The target was a DUF4440 domain-containing protein from Bacteroidota.

Target sequence: MIRGEVWKTVRGINRHWAVTEDMDSLALLLHPDMVMVSPDSKEPIRGRKQIVESYRGYARYAQTVSLVEREPSVQLYHNNKTAVVTYLYDLVIKVPSGETQQYSGRDMYTLIFEGGRWVAVAQHYSSLP

Starting Fv, numbered sequentially along each chain: VH: EVQLVESGGGLVQPGGSLRLSCAASEFNVEERRMSWVRQAPGKGLEWVSVIDIDGDTGYADSVKGRFTISRDSSKNTLYLQMNSLRAEDTAVYYCARQHSTDYFHYWGQGTLVTVSS VL: DIQMTQPPSPLFASVGDRVTITCRASQSIKYVLAWYQQKPGKAPKLLIYKASILRSGVPSRFSGSGSETEFTLTISSLQPDDFATYYCQQYYNSPTTFGQGTKVEIK

Computed backbone of the complex, before any changes:
């Protein structure tokens, strides 16, 4: 099912930065012109290279203990060539001090089907209150 | 099993040129950050050059302007073109696949370059 | 450039010894440090990343510790296979740089 393939791509993105720490595989799932908006930066991060460097910095600093995606929703548009994906997440990390930190939030991806595969073109995440 | 096999080393005079090759198996070279790392005889390791998946390159100051890293996806091969070679370029040259956080996860066995009159 | 300094080589040890190898960075690199083992005629082999995390398949007698500017690699009980040269690498800033190496030799 097309929705399942889209969700698998988003799960793949998350597995690459959080589980395998494989930024090169992560980059293959991102559009070169992708934009990321996050609560950690006032300005959007523009471009795949810069977004991947943000994840690379995370992987150098922290170890992901767990990442759980909940309540995924996939909306398809433009003859099943554009997707909007939303989900809630729970993230537990360990920082160099040995301390664990817990974050809960929500994530939105926009993806396009291009060159026989789904690639992310935009992401926005924010913390839950 | 990931394998990296270097070739093209040999004896060359100062000012000469040489091209090193690194054949990769079990992954596509254009989909990974790839580096050359060298080790002069009896010395430590020195990073030389990198190419990333976007084709952007980086070089150590000691080789900048003289060495060029490239790849050929049809042959699944990484290259290092070395020009204006100097005696201090004498080393074993390793092809290495970088982990995405820049430590070196996989290494070839190396190829020796000797620059001598 | 961040300079990585390892103490003078060689370090002499016997099978069964606890061996500690140190590495100092010229500025803080937080925990962004790797350790490699290299035997003569062979390529380096990654042992440890993030200062303390063992690569899968590396024996548990190897451990790493430290942060900021001071790091150690410890071999709790030296085995015959552990006589080799050990390099630290910072990958915090470009260009990535290595220590000069510490050779562990039989006493």
């Amino acid at each position: 099912m097309i929705r399942g393939e889209v969700w698998k791509t988003v799960r793949g993105i998350n597995r690459h930065w959080a589980v395998t720490e494989d930024m090169d595989s992560l980059a293959l799932l991102l559009h070169p012109d992708m934009v990321m908006v996050s609560p950690d930066s006032k300005e959007p991060i523009r471009g795949r290279k810069q977004i991947v460097e943000s994840y690379r910095g995370y992987a150098r600093y922290a170890q992901t203990v767990s990442l759980v995606e909940r309540e995924p929703s996939v909306q398809l548009y433009h003859n099943n060539k554009t997707a909007v994906v939303t989900y809630l997440y729970d993230l537990v990390i360990k920082v160099p001090s040995g301390e664990t930190q817990q974050y809960s939030g929500r994530d939105m991806y926009t993806l396009i089907f291009e060159g026989g595969r789904w690639v992310a073109v935009a992401q926005h995440y924010s913390s839950l209150p | 099993e990931v394998q990296l096999v270097e070739s093209g080393g040999g004896l060359v005079q100062p000012g000469g040129s040489l091209r090193l090759s690194c054949a990769a198996s079990e992954f596509n070279v254009e989909e990974r950050r790839m580096s050359w790392v060298r080790q002069a005889p009896g010395k430590g390791l020195e990073w030389v050059s990198v190419i990333d998946i976007d084709g952007d390159t980086g070089y150590a100051d000691s080789v900048k302007g003289r060495f060029t890293i490239s790849r050929d996806s049809s042959k699944n091969t990484l290259y290092l073109q070395m020009n204006s070679l100097r005696a201090e370029d004498t080393a074993v040259y390793y092809c290495a696949r970088q982990h995405s956080t820049d430590y070196f996860h996989y290494w070839g066995q190396g190829t020796l370059v000797t620059v001598s009159s | 450039d961040i300079q990585m300094t390892q103490p003078p080589s060689p370090l002499f040890a016997s099978v069964g010894d606890r061996v500690t190898i140190t590495c100092r960075a010229s500025q803080s690199i937080k925990y962004v440090l790797a350790w490699y083992q290299q035997k003569p005629g062979k390529a380096p082999k990654l042992l440890i990343y993030k200062a303390s995390i063992l690569r899968s398949g590396v024996p548990s007698r190897f451990s790493g510790s430290g942060s900021e500017t001071e790091f150690t690699l410890t071999i709790s009980s030296l085995q015959p296979d552990d006589f080799a040269t050990y390099y630290c690498q910072q990958y915090y800033n470009s260009p990535t740089t290595f220590g000069q190496g510490t050779k562990v030799e039989i006493k």

All structures and binding outcomes here are computer predictions drawn from a model's assessment of the interface, not measurements.

## VH R32K and VL Y92F

This mutant scored below the starting design, and no reliable binding mode emerged for it. In CDR-H1, VH Arg32 had formed a salt bridge with target Asp22 and a hydrogen bond to target Ser25, whereas VL Tyr92 in CDR-L3 only grazed target Arg60. Lysine keeps the charge but lacks arginine's branched array of donors, a possible cause of the loss, although the two mutations could not be separated.

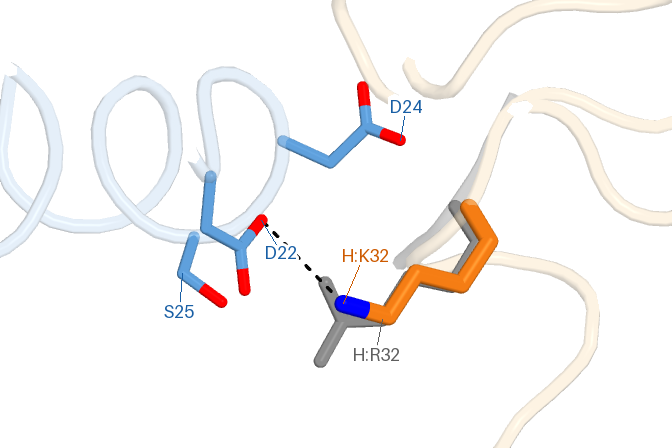
VH R32K beside target Asp22, Asp24 and Ser25, with the old side chain gray, the new one orange and target residues blue. Dashes in these pictures mark polar contacts in a single prediction; the text goes by what most predictions agree on, which may be fewer bonds.

## VH R32H and VH D52Y

Together these gave a large predicted loss, and the Fv could not be placed with confidence. Both replaced salt bridge partners: VH Arg32 had paired with target Asp22, and VH Asp52 in CDR-H2 with target Lys49. Histidine is shorter and mostly neutral, and tyrosine is bulky and uncharged, so probably neither could stand in. The starting design remained the incumbent.

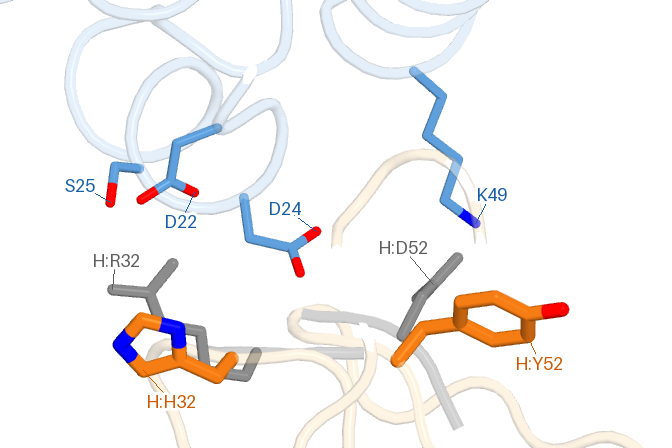
VH R32H and VH D52Y with target Asp22, Asp24, Ser25 and Lys49.

## VH Q98D

The modelled interaction got stronger, and this mutant became the incumbent. The contacts did not explain why, since this CDR-H3 residue only brushed target Asp24 as either glutamine or aspartate. Packing against target Arg56 passed from VH Arg33 to VH Thr101, while VH His99 lost its hydrogen bond to the target Glu21 backbone and VH Ser100 its packing on target Asp22. The effect may have been indirect, through the set of the loop.

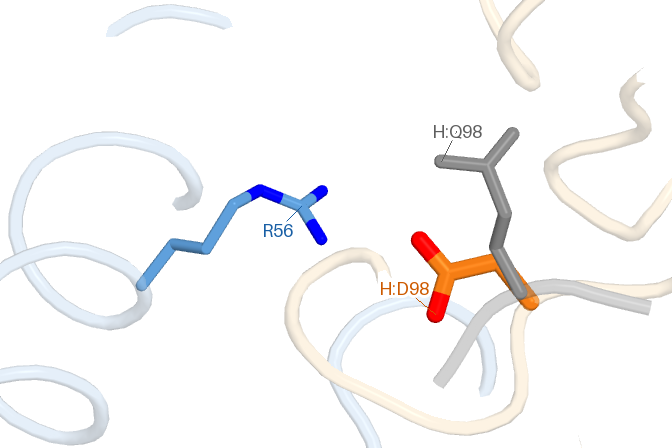
VH Q98D with target Arg56.

## VL Y31D

This mutation was predicted to be severely damaging, leaving no dependable pose. VL Tyr31 in CDR-L1 had rested against Pro96 in a target loop. Aromatic rings pack well on proline, whereas aspartate offers little nonpolar surface and is costly to strip of water, which likely made it a poor fit here.

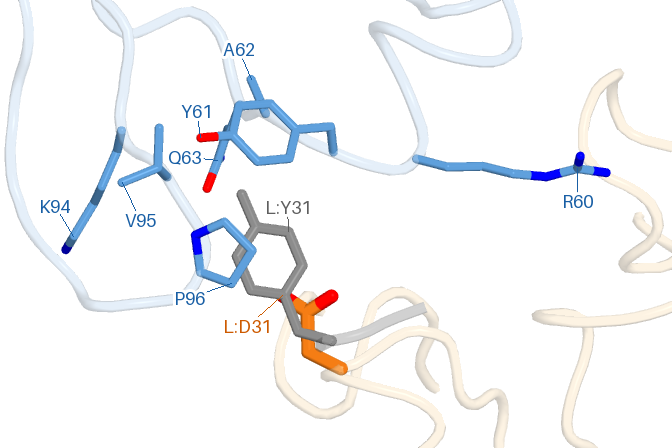
VL Y31D with target Arg60 through Gln63 and Lys94 through Pro96.

## VH D56N and VH D102T

The pair produced a predicted loss. In CDR-H2, VH Asp56 had packed and formed a salt bridge with target Lys49, which the asparagine scarcely reached. In CDR-H3, the salt bridge from VH Asp102 to target Arg60 gave way to a threonine hydrogen bond. VH Asp52 also let go of Lys49, and VH Thr101 of target Arg56. Neutral polar groups seemed poor substitutes for carboxylates opposite these basic residues.

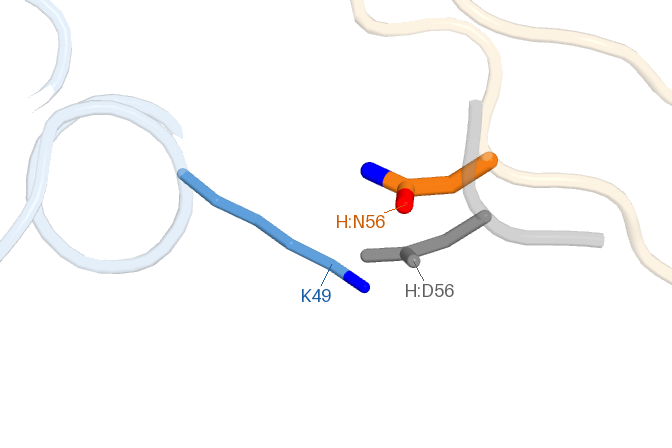
VH D56N with target Lys49.

## VH R33M and VL V32N

This mutant scored above the incumbent and replaced it. VH Arg33 in CDR-H1 had sat close to target Arg56, and methionine removed that like-charge pairing while keeping the backbone hydrogen bond to target Asp24. In CDR-L1, asparagine preserved the valine's packing on target Arg60 and added a hydrogen bond to its backbone. Next door, VL Tyr31 gained one to the backbone of target Ala62. Relieved repulsion and new polar contacts could each have contributed.

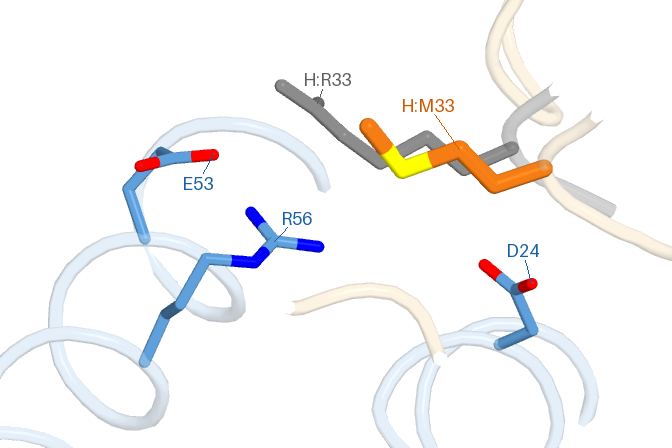
VH R33M with target Asp24, Glu53 and Arg56.

## VH S100Q and VL Y92H

Here the modelled interaction got weaker. VH Ser100 in CDR-H3 had hydrogen bonded to the backbone of target Met23; the longer glutamine bonded to that of target Glu21 instead, retaining the Met23 packing and the main-chain bond to target Arg56. VL His92 had no stable contact. Meanwhile VL Tyr31 traded hydrogen bonds to the target backbone at Tyr61, Ala62 and Gln63 for one at Pro96. Either mutation might have disturbed the fit.

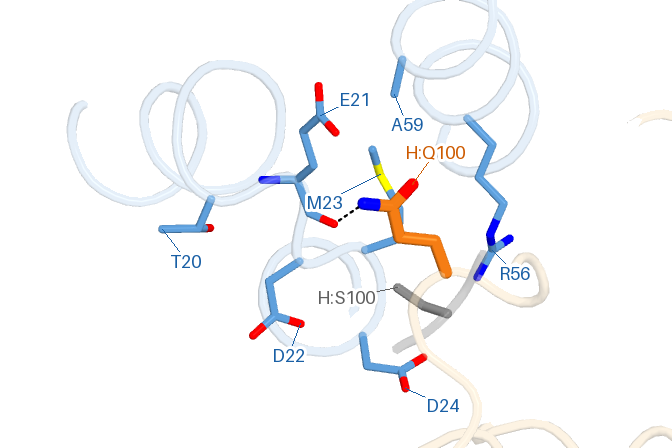
VH S100Q with target Thr20 through Asp24, Arg56 and Ala59.

## VH I53R and VH T101V

These mutations were predicted to be damaging. VH Ile53 in CDR-H2 had packed on Ala27 in a target helix. Arginine packed there and on target Asp24, but brought a positive charge near target Arg48, and the salt bridges from VH Asp52 to target Lys49 and VH Asp54 to Arg48 disappeared. VH Val101 only skimmed target Arg56, where threonine had packed, and VL Tyr31 shifted toward target Val95. Repulsion at the basic patch was a plausible contributor.

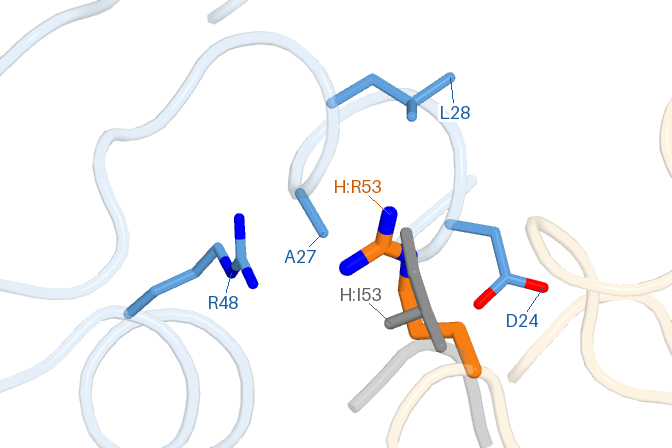
VH I53R with target Asp24, Ala27, Leu28 and Arg48.

## VH E31N

This mutation was predicted to be tolerated, with no clear gain, so the incumbent stayed. Glutamate and asparagine at this CDR-H1 position both packed on target Leu28. The carboxylate had no salt bridge to lose, which may be why its charge was dispensable.

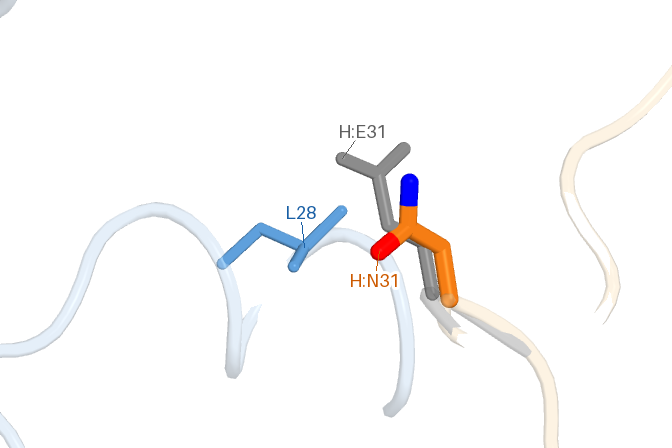
VH E31N with target Leu28.

## VH D56Y and VL N32W

The mutant fell far below the incumbent, and its placement on the target was uncertain. Tyrosine removed the charge with which VH Asp56 held target Lys49, while tryptophan replaced the small amide that bonded to the backbone of target Arg60. Lost pairing, crowding by the large rings, or both could have been responsible.

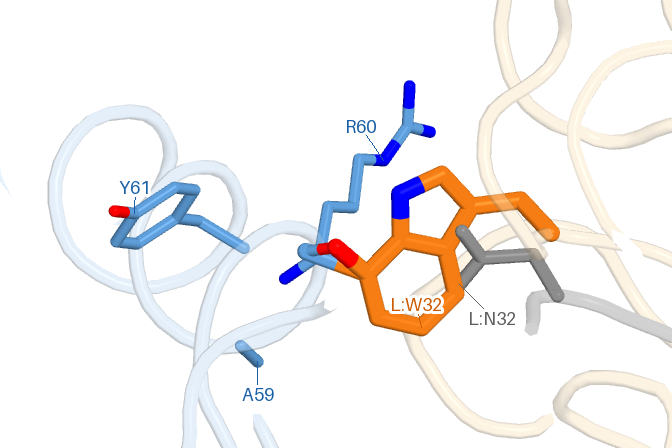
VL N32W with target Ala59, Arg60 and Tyr61.

## VH D54E and VL Y31F

A predicted gain made this mutant the new incumbent. The longer VH Glu54 kept the salt bridge to target Arg48 and also packed on target Lys49. VL Phe31 gave up the tyrosine's hydrogen bonds to the target backbone at Tyr61, Ala62 and Gln63, and lay against target Arg60, Tyr61, Ala62 and Pro96. Set beside the aspartate result, this suggested that the ring mattered more than the hydroxyl, though the gain could have come from either chain.

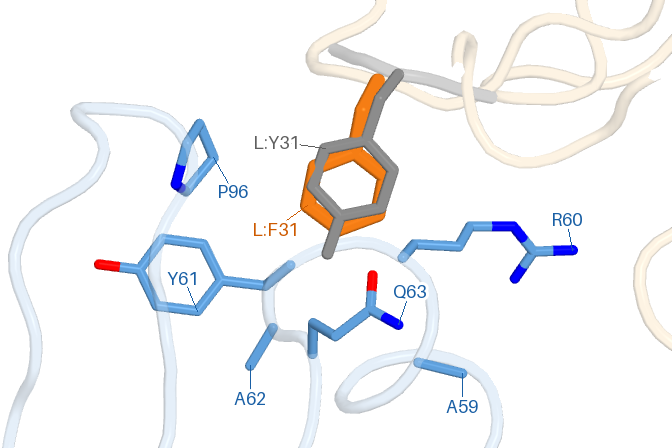
VL Y31F with target Ala59 through Gln63 and Pro96.

## VL K30Y

The modelled interaction was essentially unchanged, and the mutation was not kept. Tyrosine packed on target Pro96 as the CDR-L1 lysine had, and VH His99 picked up packing on target Glu21. Either an aliphatic stem or a ring apparently sufficed against the proline.

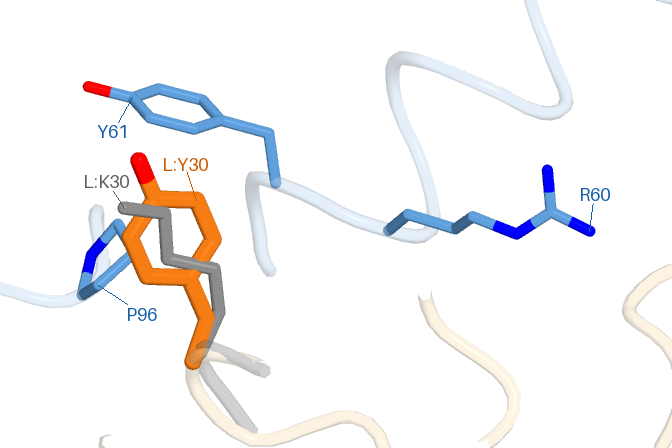
VL K30Y with target Arg60, Tyr61 and Pro96.

## VL I53K

This mutant scored level with the incumbent, which was retained. Isoleucine and lysine alike made only glancing contact from CDR-L2 to target Gln63, although VL Phe31 now packed on that residue. The position was probably too peripheral for the charge to matter.

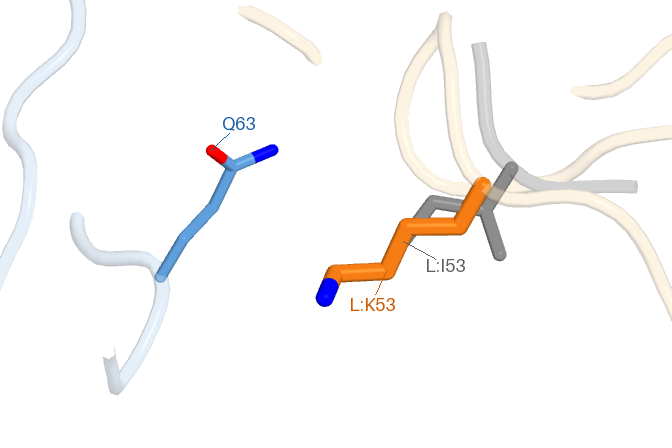
VL I53K with target Gln63.

## VH R32K and VH I53M

The combination brought a predicted loss. VH Lys32 kept the salt bridge to target Asp22 and the packing on target Asp24, but dropped arginine's hydrogen bond to target Ser25. VH Met53 extended the isoleucine's packing on target Asp24 and Ala27 to Leu28, and VH His99 met target Glu21. The added packing brought no net benefit, perhaps because the Ser25 bond mattered more, although VH Arg32 was never mutated alone.

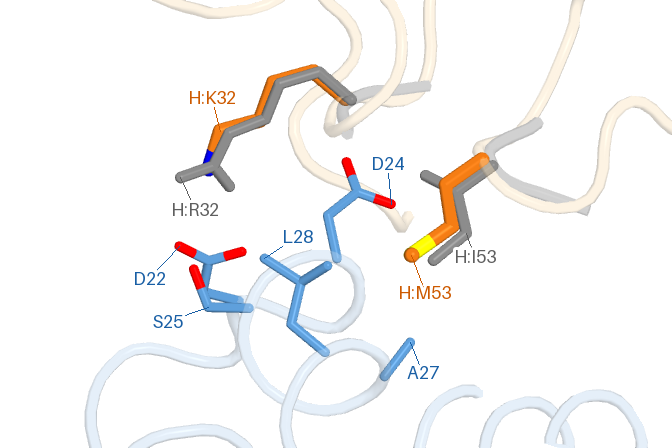
VH R32K and VH I53M with target Asp22, Asp24, Ser25, Ala27 and Leu28.

## VH S100G and VL Y92K

This pair was predicted to be neutral and was not carried forward. VH Gly100 lost the serine's hydrogen bond and packing with target Met23 but kept the main-chain bond to target Arg56. VL Lys92, like tyrosine, hardly reached target Arg60. Unless the mutations offset each other, the serine side chain was expendable, and the earlier glutamine may simply have been too large.

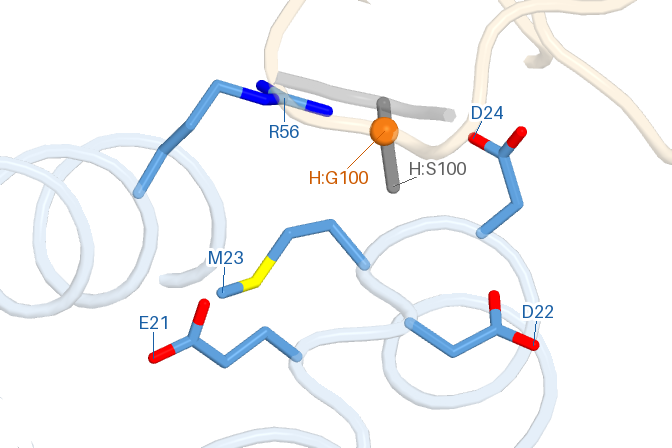
VH S100G with target Glu21 through Asp24 and Arg56.

## VL K30R and VL Y92N

These mutations were predicted to be advantageous, and the mutant took over as incumbent. Their own contacts offered little explanation: VL Arg30 packed on target Pro96 as lysine had, and VL Asn92 stayed at the fringe of target Arg60. The differences lay in CDR-H3, where VH His99 packed on target Glu21 and VH Thr101 gained a backbone hydrogen bond to Arg60, hinting at a subtle reseating of the Fv.

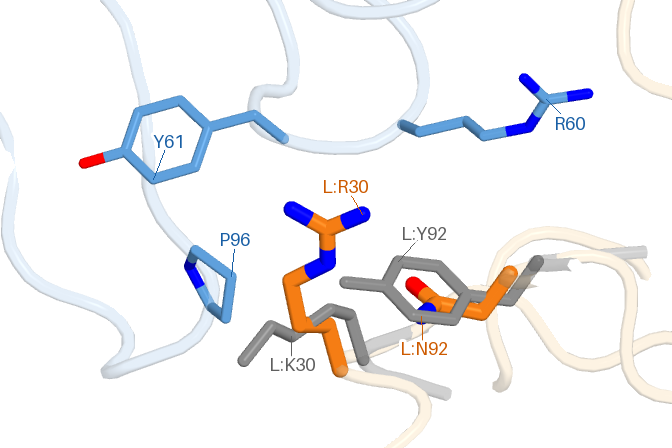
VL K30R and VL Y92N with target Arg60, Tyr61 and Pro96.

## VH I53P and VH D56N

The modelled interaction became much weaker. VH Pro53 still packed on target Asp24 but lost Ala27. As before, VH Asn56 fell away from target Lys49, and the VH Asp52 salt bridge went too. VH Thr101 lost its bond to target Arg60, and new hydrogen bonds to the target backbone, from VH His99 to Thr20 and VL Ser67 to Pro96, did not compensate. Proline may have distorted CDR-H2 on top of the lost charge.

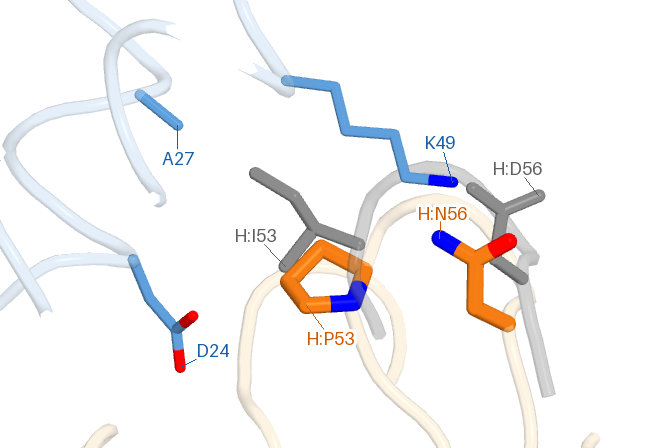
VH I53P and VH D56N with target Asp24, Ala27 and Lys49.

## What the predictions favored

The best design carried VH R33M, D54E and Q98D with VL K30R, Y31F, V32N and Y92N. It scored far above the start, with a confidently modelled interface.

Final sequence: VH: EVQLVESGGGLVQPGGSLRLSCAASEFNVEERMMSWVRQAPGKGLEWVSVIDIEGDTGYADSVKGRFTISRDSSKNTLYLQMNSLRAEDTAVYYCARDHSTDYFHYWGQGTLVTVSS VL: DIQMTQPPSPLFASVGDRVTITCRASQSIRFNLAWYQQKPGKAPKLLIYKASILRSGVPSRFSGSGSETEFTLTISSLQPDDFATYYCQQYNNSPTTFGQGTKVEIK

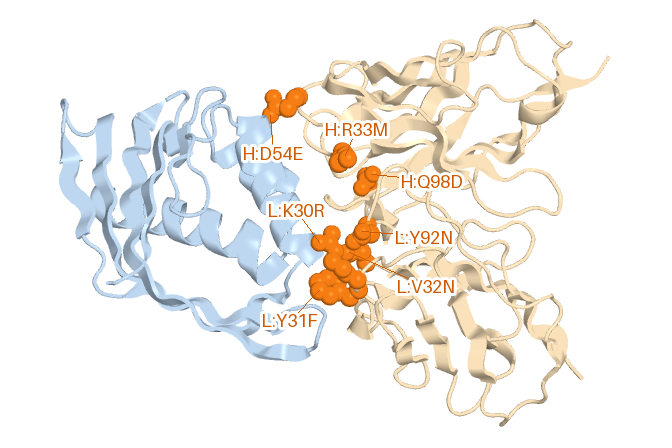
The final complex, with the target pale blue, the binder pale orange and side chains that differ from the start as orange spheres.

The predictions favored matching the target's charges patch by patch. Target Arg48 and Lys49 suited the carboxylates of VH Asp52, Glu54 and Asp56, with isoleucine at VH 53 against target Ala27. Target Asp22 and Ser25 suited VH Arg32, target Glu21 paired with VL Lys50, and neutral VH Met33 avoided a like charge beside target Arg56. Target Arg60 was a hub, engaged by the VH Asp102 carboxylate, the small VL Asn32 amide and the backbones of VH Thr101 and VL Tyr91. The surface from Arg60 to Ala62, together with Pro96, favored an aromatic ring at VL 31.

There was some latitude at VH 31, VL 30 and VL 53, and small residues sufficed at VH 100. The clearest thing to avoid was aspartate in place of the VL 31 ring. On the evidence of paired mutations, the predictions also disfavored neutralizing the acids facing Lys49 and Arg60, replacing VH Arg32, putting arginine or proline at VH 53, and adding bulk at VL 32 or VH 100.